# Minibinder variants against a bacterial DUF4280 domain-containing protein

Target sequence: MANLVCSGASMSCSYGTATSSLVILPTNEVNADSMPAATVNDYIPLVNIMTFGECSSTTNPAVIAATAAASGVQTPAPCVPSTVTPWSPGIADVAINGMSALDDGSTCDCLWAGSISFSDAGEEDVDIA

Starting minibinder: SEFALRRRLRRAQRETGHLYVLRPDGDSYVLVVRNRKGRVLLTMKAPFADVAAIVRRIRVRPQ

The two are predicted to dock like this:
């Protein structure tokens, strides 16, 4: 049983050092616990998805540069979320403003191989059947 | 049909103890779900088909 994701949901990245919060612009017409519900299209860096602190992915060019500057000692770099594809799978048969609704079992991938997943849906009262 | 949706909402109301209010609003419908203390748990405004799909897939937890 998954929860409906709303603004304020908590996320983590598999290469990140800190949790981040999902931000949903209040243009959606569905709200749970007075927070706008998310869709799969809410994946835009620094609009919907904020930083995960520092990144440790060895495919991230910033990490590569930081590591080189540290004489080959693997060194993290500040996270800039590099999300370019929608959340998946979402709730395919439930539309909010023409886009699939988002549940807390869905994930989003960063270009640097990070997997972004939810630890808290941002609301506590609405389940997806 | 609207009759079928209202029947589903009445069942949900009995099972959860929450108040479900559905009203038409132009070409859309507005659904508001409140607990017995008046706290709003779920709101939506959408075309009928979208409201019906959401209600079919979404369960509001009982108190």
């Amino acid at each position: 049983m998954a929860n409906l994701v709303c603004s304020g949901a908590s996320m983590s990245c598999s290469y990140g050092t800190a949790t981040s919060s999902l931000v949903i612009l209040p243009t959606n017409e569905v709200n749970a616990d007075s927070m706008p519900a998310a869709t799969v299209n809410d994946y835009i860096p620094l609009v919907n998805i904020m930083t995960f602190g520092e990144c440790s992915s060895t495919t991230n060019p910033a990490v590569i540069a930081a590591t080189a500057a540290a004489s080959g000692v693997q060194t993290p770099a500040p996270c800039v979320p590099s999300t370019v594809t929608p959340w998946s799978p979402g709730i395919a048969d439930v539309a909010i403003n023409g886009m699939s609704a988002l549940d807390d079992g869905s994930t989003c991938d960063c270009l640097w191989a990070g997997s972004i997943s939810f630890s808290d849906a941002g609301e506590e009262d609405v389940d997806i059947a | 049909s609207e009759f079928a949706l209202r029947r589903r909402l009445r069942r949900a109301q009995r099972e959860t103890g929450h108040l479900y209010v559905l009203r038409p609003d132009g070409d859309s419908y507005v659904l508001v779900v409140r607990n017995r203390k008046g706290r709003v748990l779920l709101t939506m405004k959408a075309p009928f088909a979208d409201v019906a799909a959401i209600v079919r897939r979404i369960r509001v937890r009982p108190q």

All structures and changes in binding were predicted computationally, and none was confirmed by measurement.

## The pairing strands and helix 2

The first mutant made the edits T43V, K45Q and I58A in the starting design, the initial baseline. On binder strand 3, T43 and K45 had formed backbone hydrogen bonds with target N31 and E29, while I58 on strand 4 had rested against target L4, V126 and I128. Predicted binding was weaker than the baseline's. The binder docked differently, with V43 and Q45 pairing with target A95 and D93. Losing hydrophobic bulk at 58 may have contributed, but no edit was isolated.

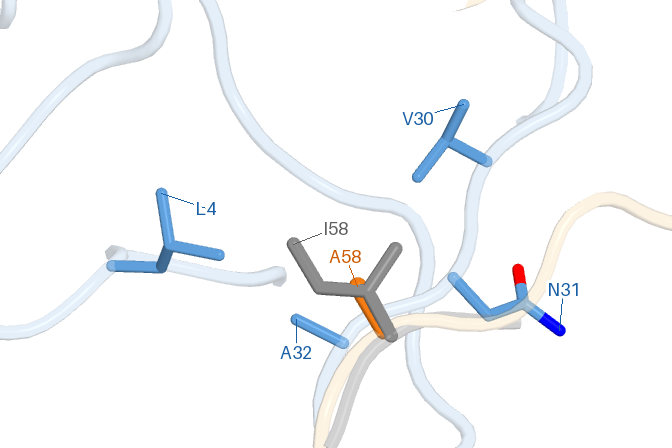
I58A near target L4, V30, N31 and A32, with the old binder laid onto the new pose (old side chain gray, new orange, target residues blue). These views use one predicted model apiece and draw its polar contacts as dashes; some don't hold up in repeat predictions, and the text doesn't count them.

The next mutant combined L41V, T43D and I58L. Binder L41 had paired with the backbone of target D33 and touched D125, T43 had bonded to target N31, and I58 had met the hydrophobic patch around target V126. Binding was expected to stay about the same. V41 and D43 kept the strand pairing, and D43 lay closer against N31, while L58 reached only V126. Preserved backbone bonds probably explained the tolerance, and the baseline stayed as it was.

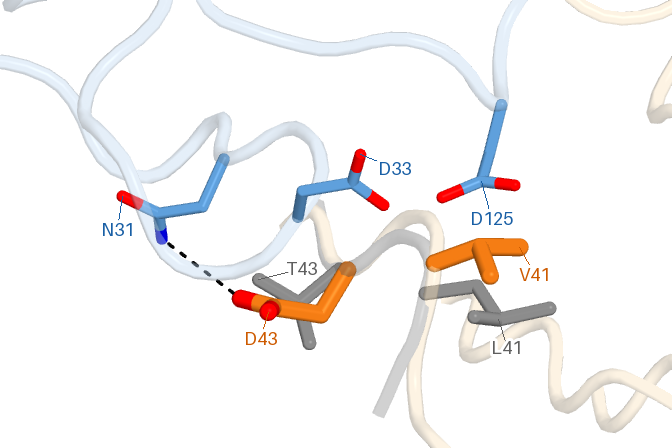
L41V and T43D beside target N31, D33 and D125.

R57Y replaced a helix 2 arginine that had lain against target D93 and V94, formed a salt bridge with D93 and bonded to target A129. The computed verdict was neutral, and the edit was not kept. Tyrosine lost the salt bridge but retained the packing and the backbone pairing with A129, suggesting that the charge was dispensable.

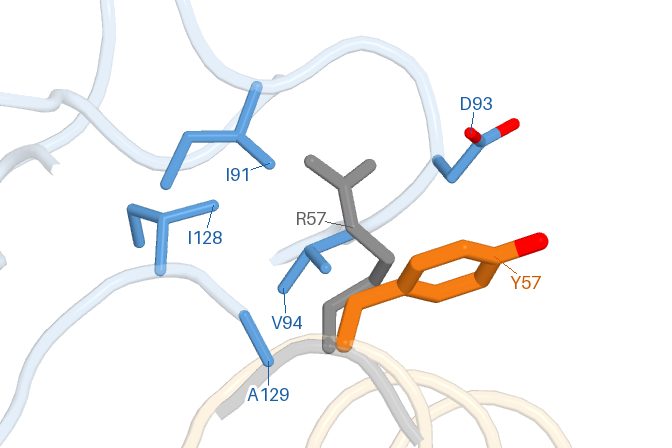
R57Y among target I91, D93, V94, I128 and A129.

L41V, K45T and D50E came together. Binder L41 and K45 had paired with target D33 and E29, whereas D50 on helix 2 had only grazed target A95. Modelled binding was on par with the baseline, which was retained. The longer E50 reached target A95 and I96 and hydrogen-bonded to the backbone of N97 and G98, and T45 added a bond to E29. Binder I58 lost target I128, but the contacts did not clearly explain the lack of gain.

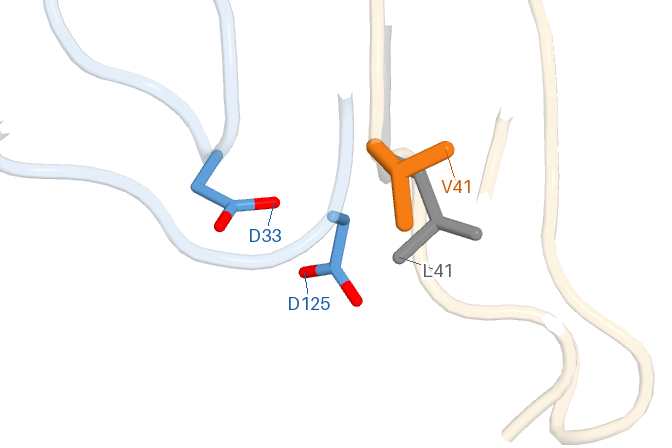
L41V beside target D33 and D125.

## Strand 3 and the helix face near target V94

L42Y enlarged a strand 3 residue that had only brushed target N31 and V126. Binding was predicted to deteriorate sharply. The binder took a different pose, with Y42 against target L4, C6 and A37. The original arrangement probably had no room for the aromatic ring.

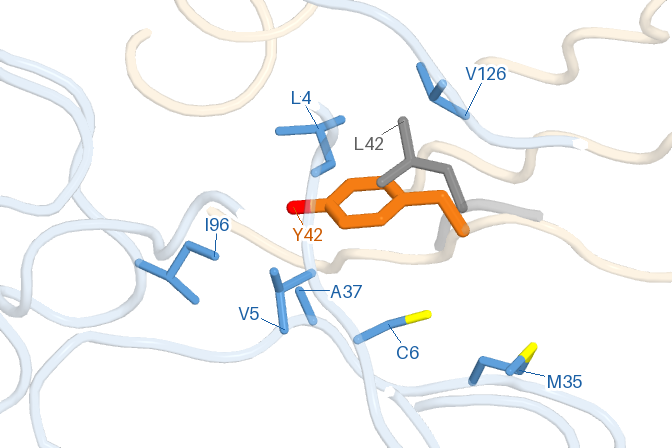
L42Y near target L4, C6, A37 and V126, with the old binder laid onto the new pose.

A53T altered a helix 2 residue at the fringe of target D93 and V94. The prediction was neutral for binding, and A53 stayed. Threonine made fuller contact with V94, apparently too small an addition to matter.

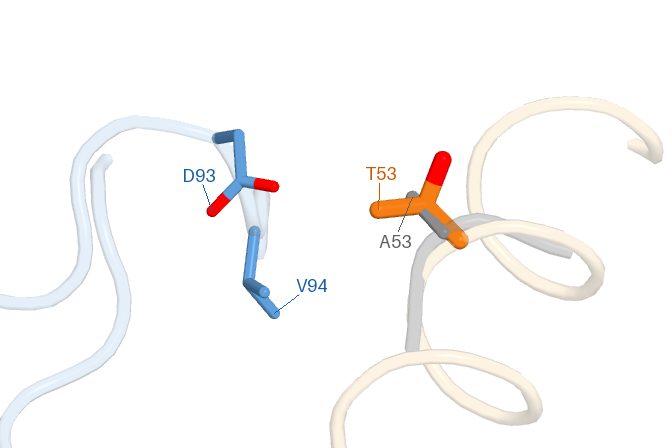
A53T beside target D93 and V94.

L41M exchanged the leucine that had paired with target D33 and leaned on D125. Computed binding was level with the baseline, so leucine remained. Methionine reproduced both contacts, as valine had, which suggested that the backbone mattered more here than the exact side-chain shape.

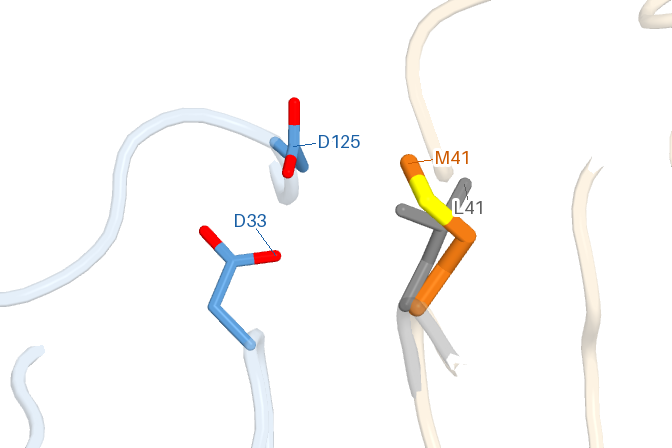
L41M beside target D33 and D125.

L42Q put an amide in place of the leucine lying near target N31 and V126. Binding was expected to fall steeply. No reliable docking arrangement emerged. Together with the tyrosine result, this suggested that L42 supplied a close hydrophobic fit, perhaps partly within the binder's own fold, despite its slight contact with the target.

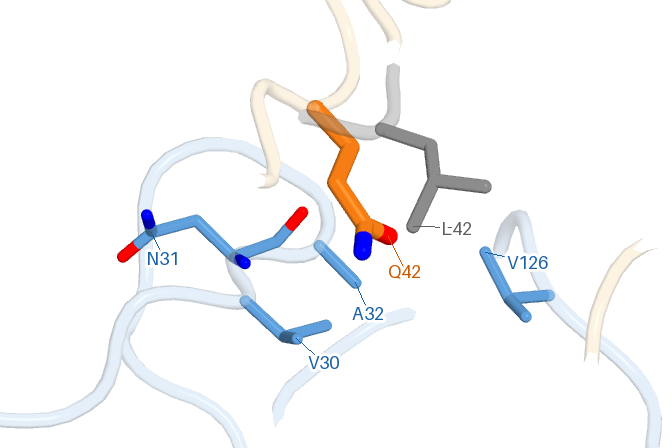
L42Q laid onto the baseline pose, near target V30, N31, A32 and V126.

I54P changed a helix 2 residue that had pressed against target V94. The modelled effect on binding was strongly destabilizing, and the binder could not be placed with confidence. Proline lacks the backbone NH needed for helical hydrogen bonding, so it probably disrupted the helix.

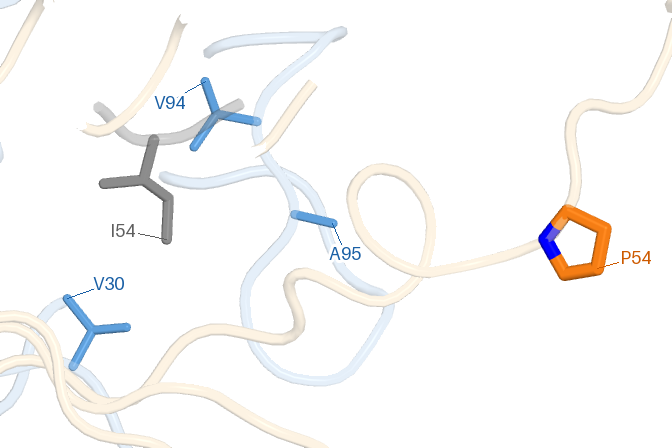
I54P laid onto the baseline pose, near target V30, V94 and A95.

Another mutant joined L42Y, K45Q and I58M. The old residues had respectively skimmed target N31 and V126, paired with target E29, and covered target L4, V126 and I128. Predicted binding was far weaker than the baseline's, with no dependable pose to inspect. L42Y had been very damaging alone and was the likeliest cause, although the other edits could have contributed.

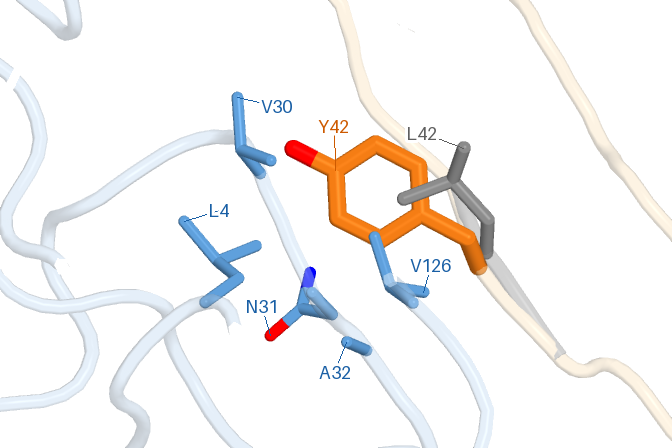
L42Y laid onto the baseline pose, near target L4, V30, N31, A32 and V126.

I54A shortened the helix 2 side chain that had rested on target V94. Binding was predicted to improve, and this mutant became the baseline. A54 scarcely reached V94, and binder I58 lost its contact with target I128, so the contacts did not explain the gain. Alanine favors helices, unlike proline, and may have steadied helix 2 or relieved crowding by isoleucine.

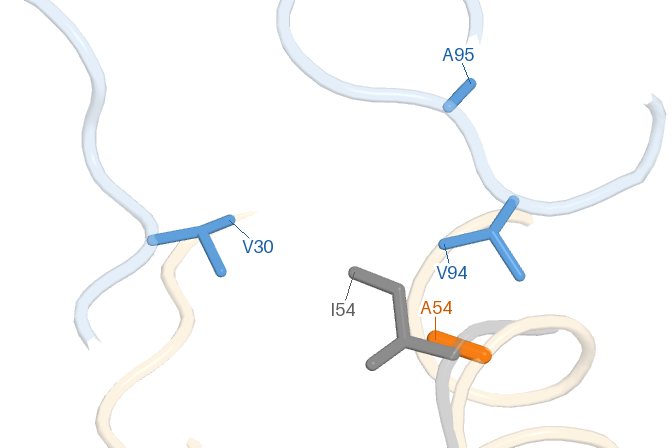
I54A near target V30, V94 and A95.

## Polar contacts at target N31 and the D93–G98 loop

T43D, D50E and R57N were added to the I54A baseline. Binder T43 had bonded to target N31, D50 had hardly reached target A95, and R57 had engaged target D93, V94 and A129. The computed verdict was stabilizing for binding, and all three edits were carried forward.

D43 added packing against N31, while E50 extended to target A95 and I96 and bonded to the backbone of N97 and G98. N57 traded the D93 salt bridge for a bond to that residue's backbone, and binder R39 gained a salt bridge with target D125. Glutamate's extra reach plausibly helped, although T43D and D50E had each appeared in neutral combinations earlier.

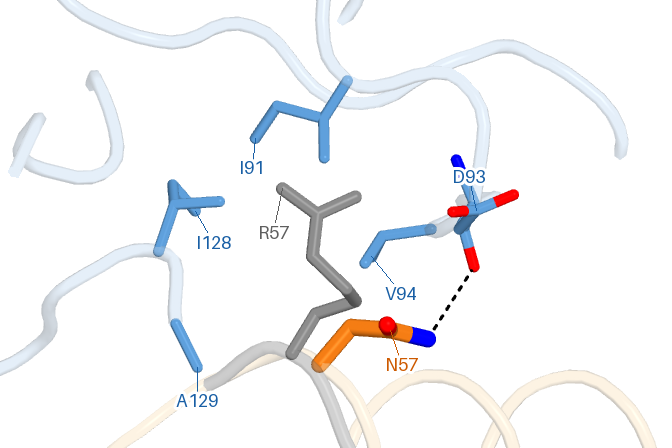
R57N among target I91, D93, V94, I128 and A129.

D43Q replaced the aspartate that had both bonded to and nestled against target N31. Modelled binding was weaker than that of the new baseline. Only the backbone pairing survived. Glutamine was probably too long to make the side-chain hydrogen bond that threonine and aspartate had made.

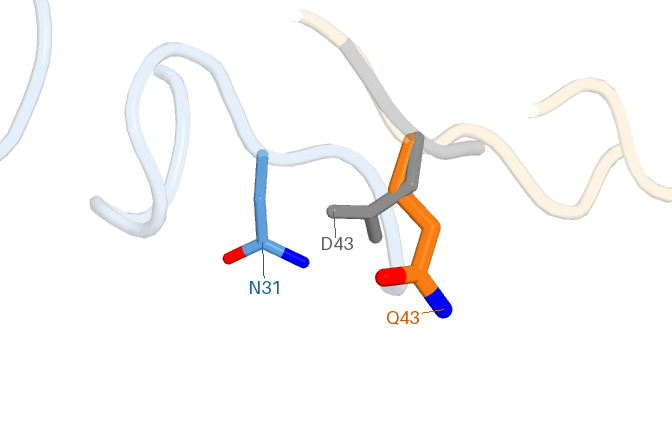
D43Q beside target N31.

N57R restored arginine where asparagine had touched target V94 and bonded to the backbones of D93 and A129. Binding was expected to remain essentially unchanged, and the baseline kept N57. The D93 salt bridge returned without evident benefit. This suggested that the earlier three-edit gain had come from T43D, D50E or both.

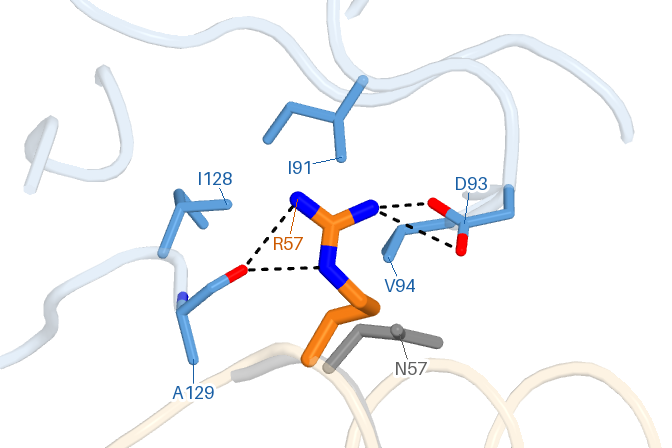
N57R among target I91, D93, V94, I128 and A129.

## Across strand 3, helix 2 and strand 4

L41F, D43G and A53P changed two strand residues that had paired with target D33 and N31, and a helix residue close to target D93 and V94. The combination was predicted to be severely destabilizing for binding. It gave no trustworthy pose. Glycine could have loosened the strand and proline could have bent the helix, but neither effect was separated from that of phenylalanine.

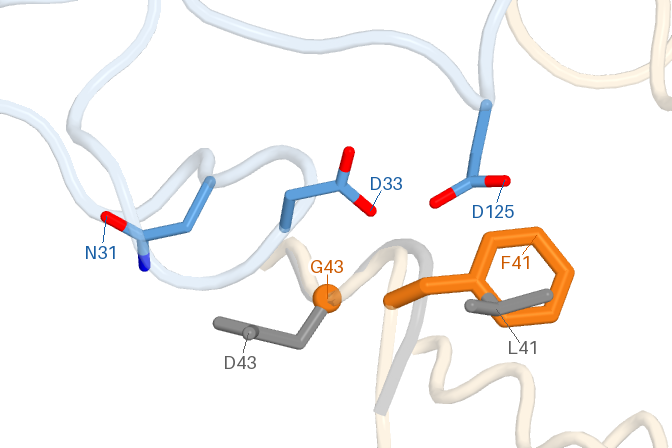
L41F and D43G laid onto the baseline pose, near target N31, D33 and D125.

D43S, M44V and K45H rewrote the stretch of strand 3 that had lain against target N31, V30 and E29, respectively. Computed binding was much weaker than the baseline's. The backbone pairing held and V44 still met V30, but packing against N31 and E29 disappeared. Binder E50 also lost target A95, I96 and N97 and sat near target E29. Poorer packing and repulsion between these like charges may both have contributed.

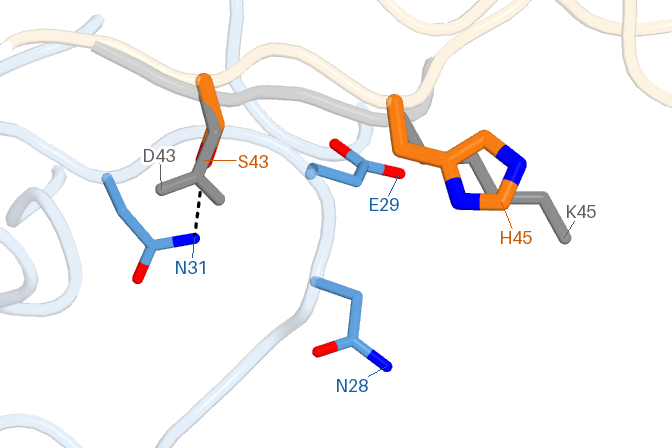
D43S and K45H beside target N28, E29 and N31.

R39N, E50L and R59Y replaced three charged residues. Binder loop residue R39 had formed salt bridges with target D33 and D125, E50 had held the target's A95–G98 stretch, and R59 had made a backbone bond and a salt bridge with target D127. Binding was expected to deteriorate greatly, and the binder's placement became uncertain. The new side chains could neither complement the acidic target residues nor replace E50's hydrogen bonds, a plausible combined cause.

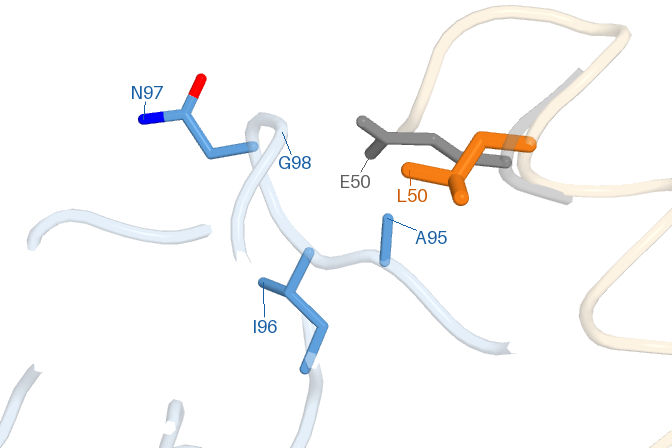
E50L laid onto the baseline pose, near target A95, I96, N97 and G98.

L41T, L42I and I58V altered both pairing strands. Binder L41 had contacted target D33 and D125, L42 had lightly touched target N31, and I58 had sat against target V94 and V126. The modelled verdict was a large loss of binding, with no convincing docked structure. Altered branching at 42 and reduced bulk at 58 may have spoiled the hydrophobic fit, although T41 could not be ruled out.

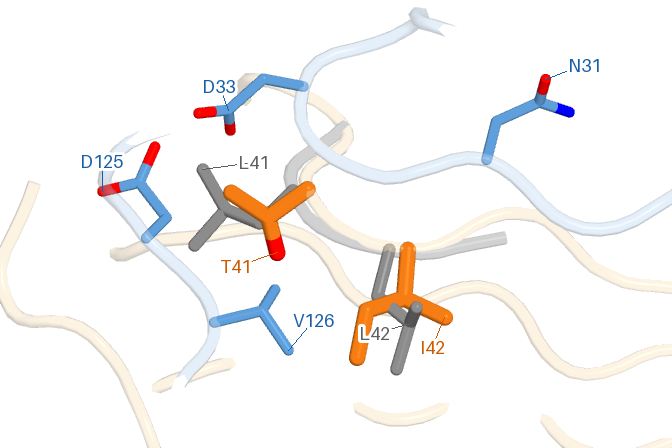
L41T and L42I laid onto the baseline pose, near target N31, D33, D125 and V126.

A46L, N57R and I58L were combined. Binder A46 on strand 3 had made no lasting target contact, N57 had met target D93, V94 and A129, and I58 had touched target V94 and V126. Predicted binding was stronger than the baseline's, and the edits were kept.

L46 reached target V30 and I96, R57 regained the D93 salt bridge, and L58 lay against target L4 and V126. Binder L42 also settled against V126, while a few contacts lapsed, including binder R59's salt bridge with target D127. The new hydrophobic contact at 46 was the likeliest contributor, since N57R alone had been neutral, but A46L was never tested separately.

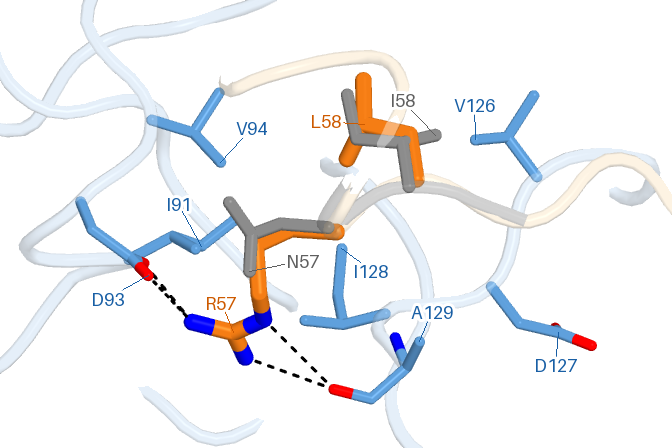
N57R and I58L among target D93, V94, V126, D127, I128 and A129.

## The whole interface

The mutant that added A46L, N57R and I58L was the best of the series, with predicted binding far better than the start's and a confidently modelled interface. Its net edits were T43D, A46L, D50E, I54A and I58L.

Final minibinder: SEFALRRRLRRAQRETGHLYVLRPDGDSYVLVVRNRKGRVLLDMKLPFAEVAAAVRRLRVRPQ

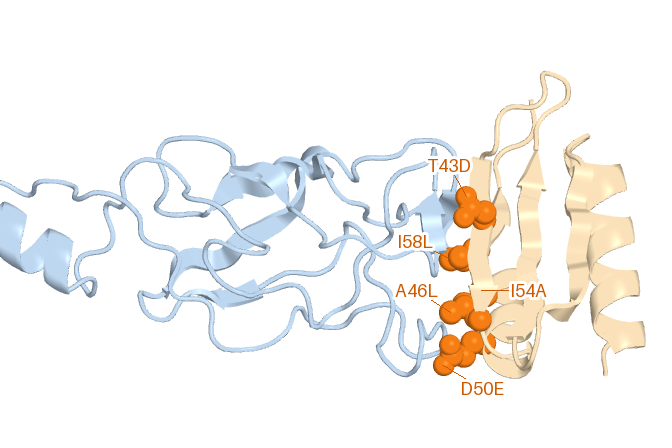
The whole final complex, with the target pale blue, the binder pale orange and side chains that differ from the start as orange spheres.

The predictions favored a binder that paired its backbone with two target segments: binder positions 41, 43 and 45 with target D33, N31 and E29, and binder positions 57, 59 and 61 with target A129, D127 and D125. Hydrophobic side chains completed this frame, with binder M44 and L46 on target V30, L46 also on target I96, and L58 on target L4 and V126. Leucine was preferred at binder position 42, next to target V126, and alanine at 54.

Among polar positions, the models favored a short hydrogen-bonding side chain such as aspartate at binder 43. The best designs also carried glutamate at 50, reaching the backbone of target N97 and G98, and arginines at 39, 59 and 61 near the acidic target residues D33, D125 and D127. Binder position 57 accepted arginine, asparagine or tyrosine, and 41 accepted leucine, methionine or valine.

The predictions argued against tyrosine or glutamine at binder 42, glutamine at 43 and proline in helix 2. On the less certain evidence of combined edits, they also disfavored glycine in strand 3, a smaller side chain at 58 and removing the charges at 39, 50 and 59 together.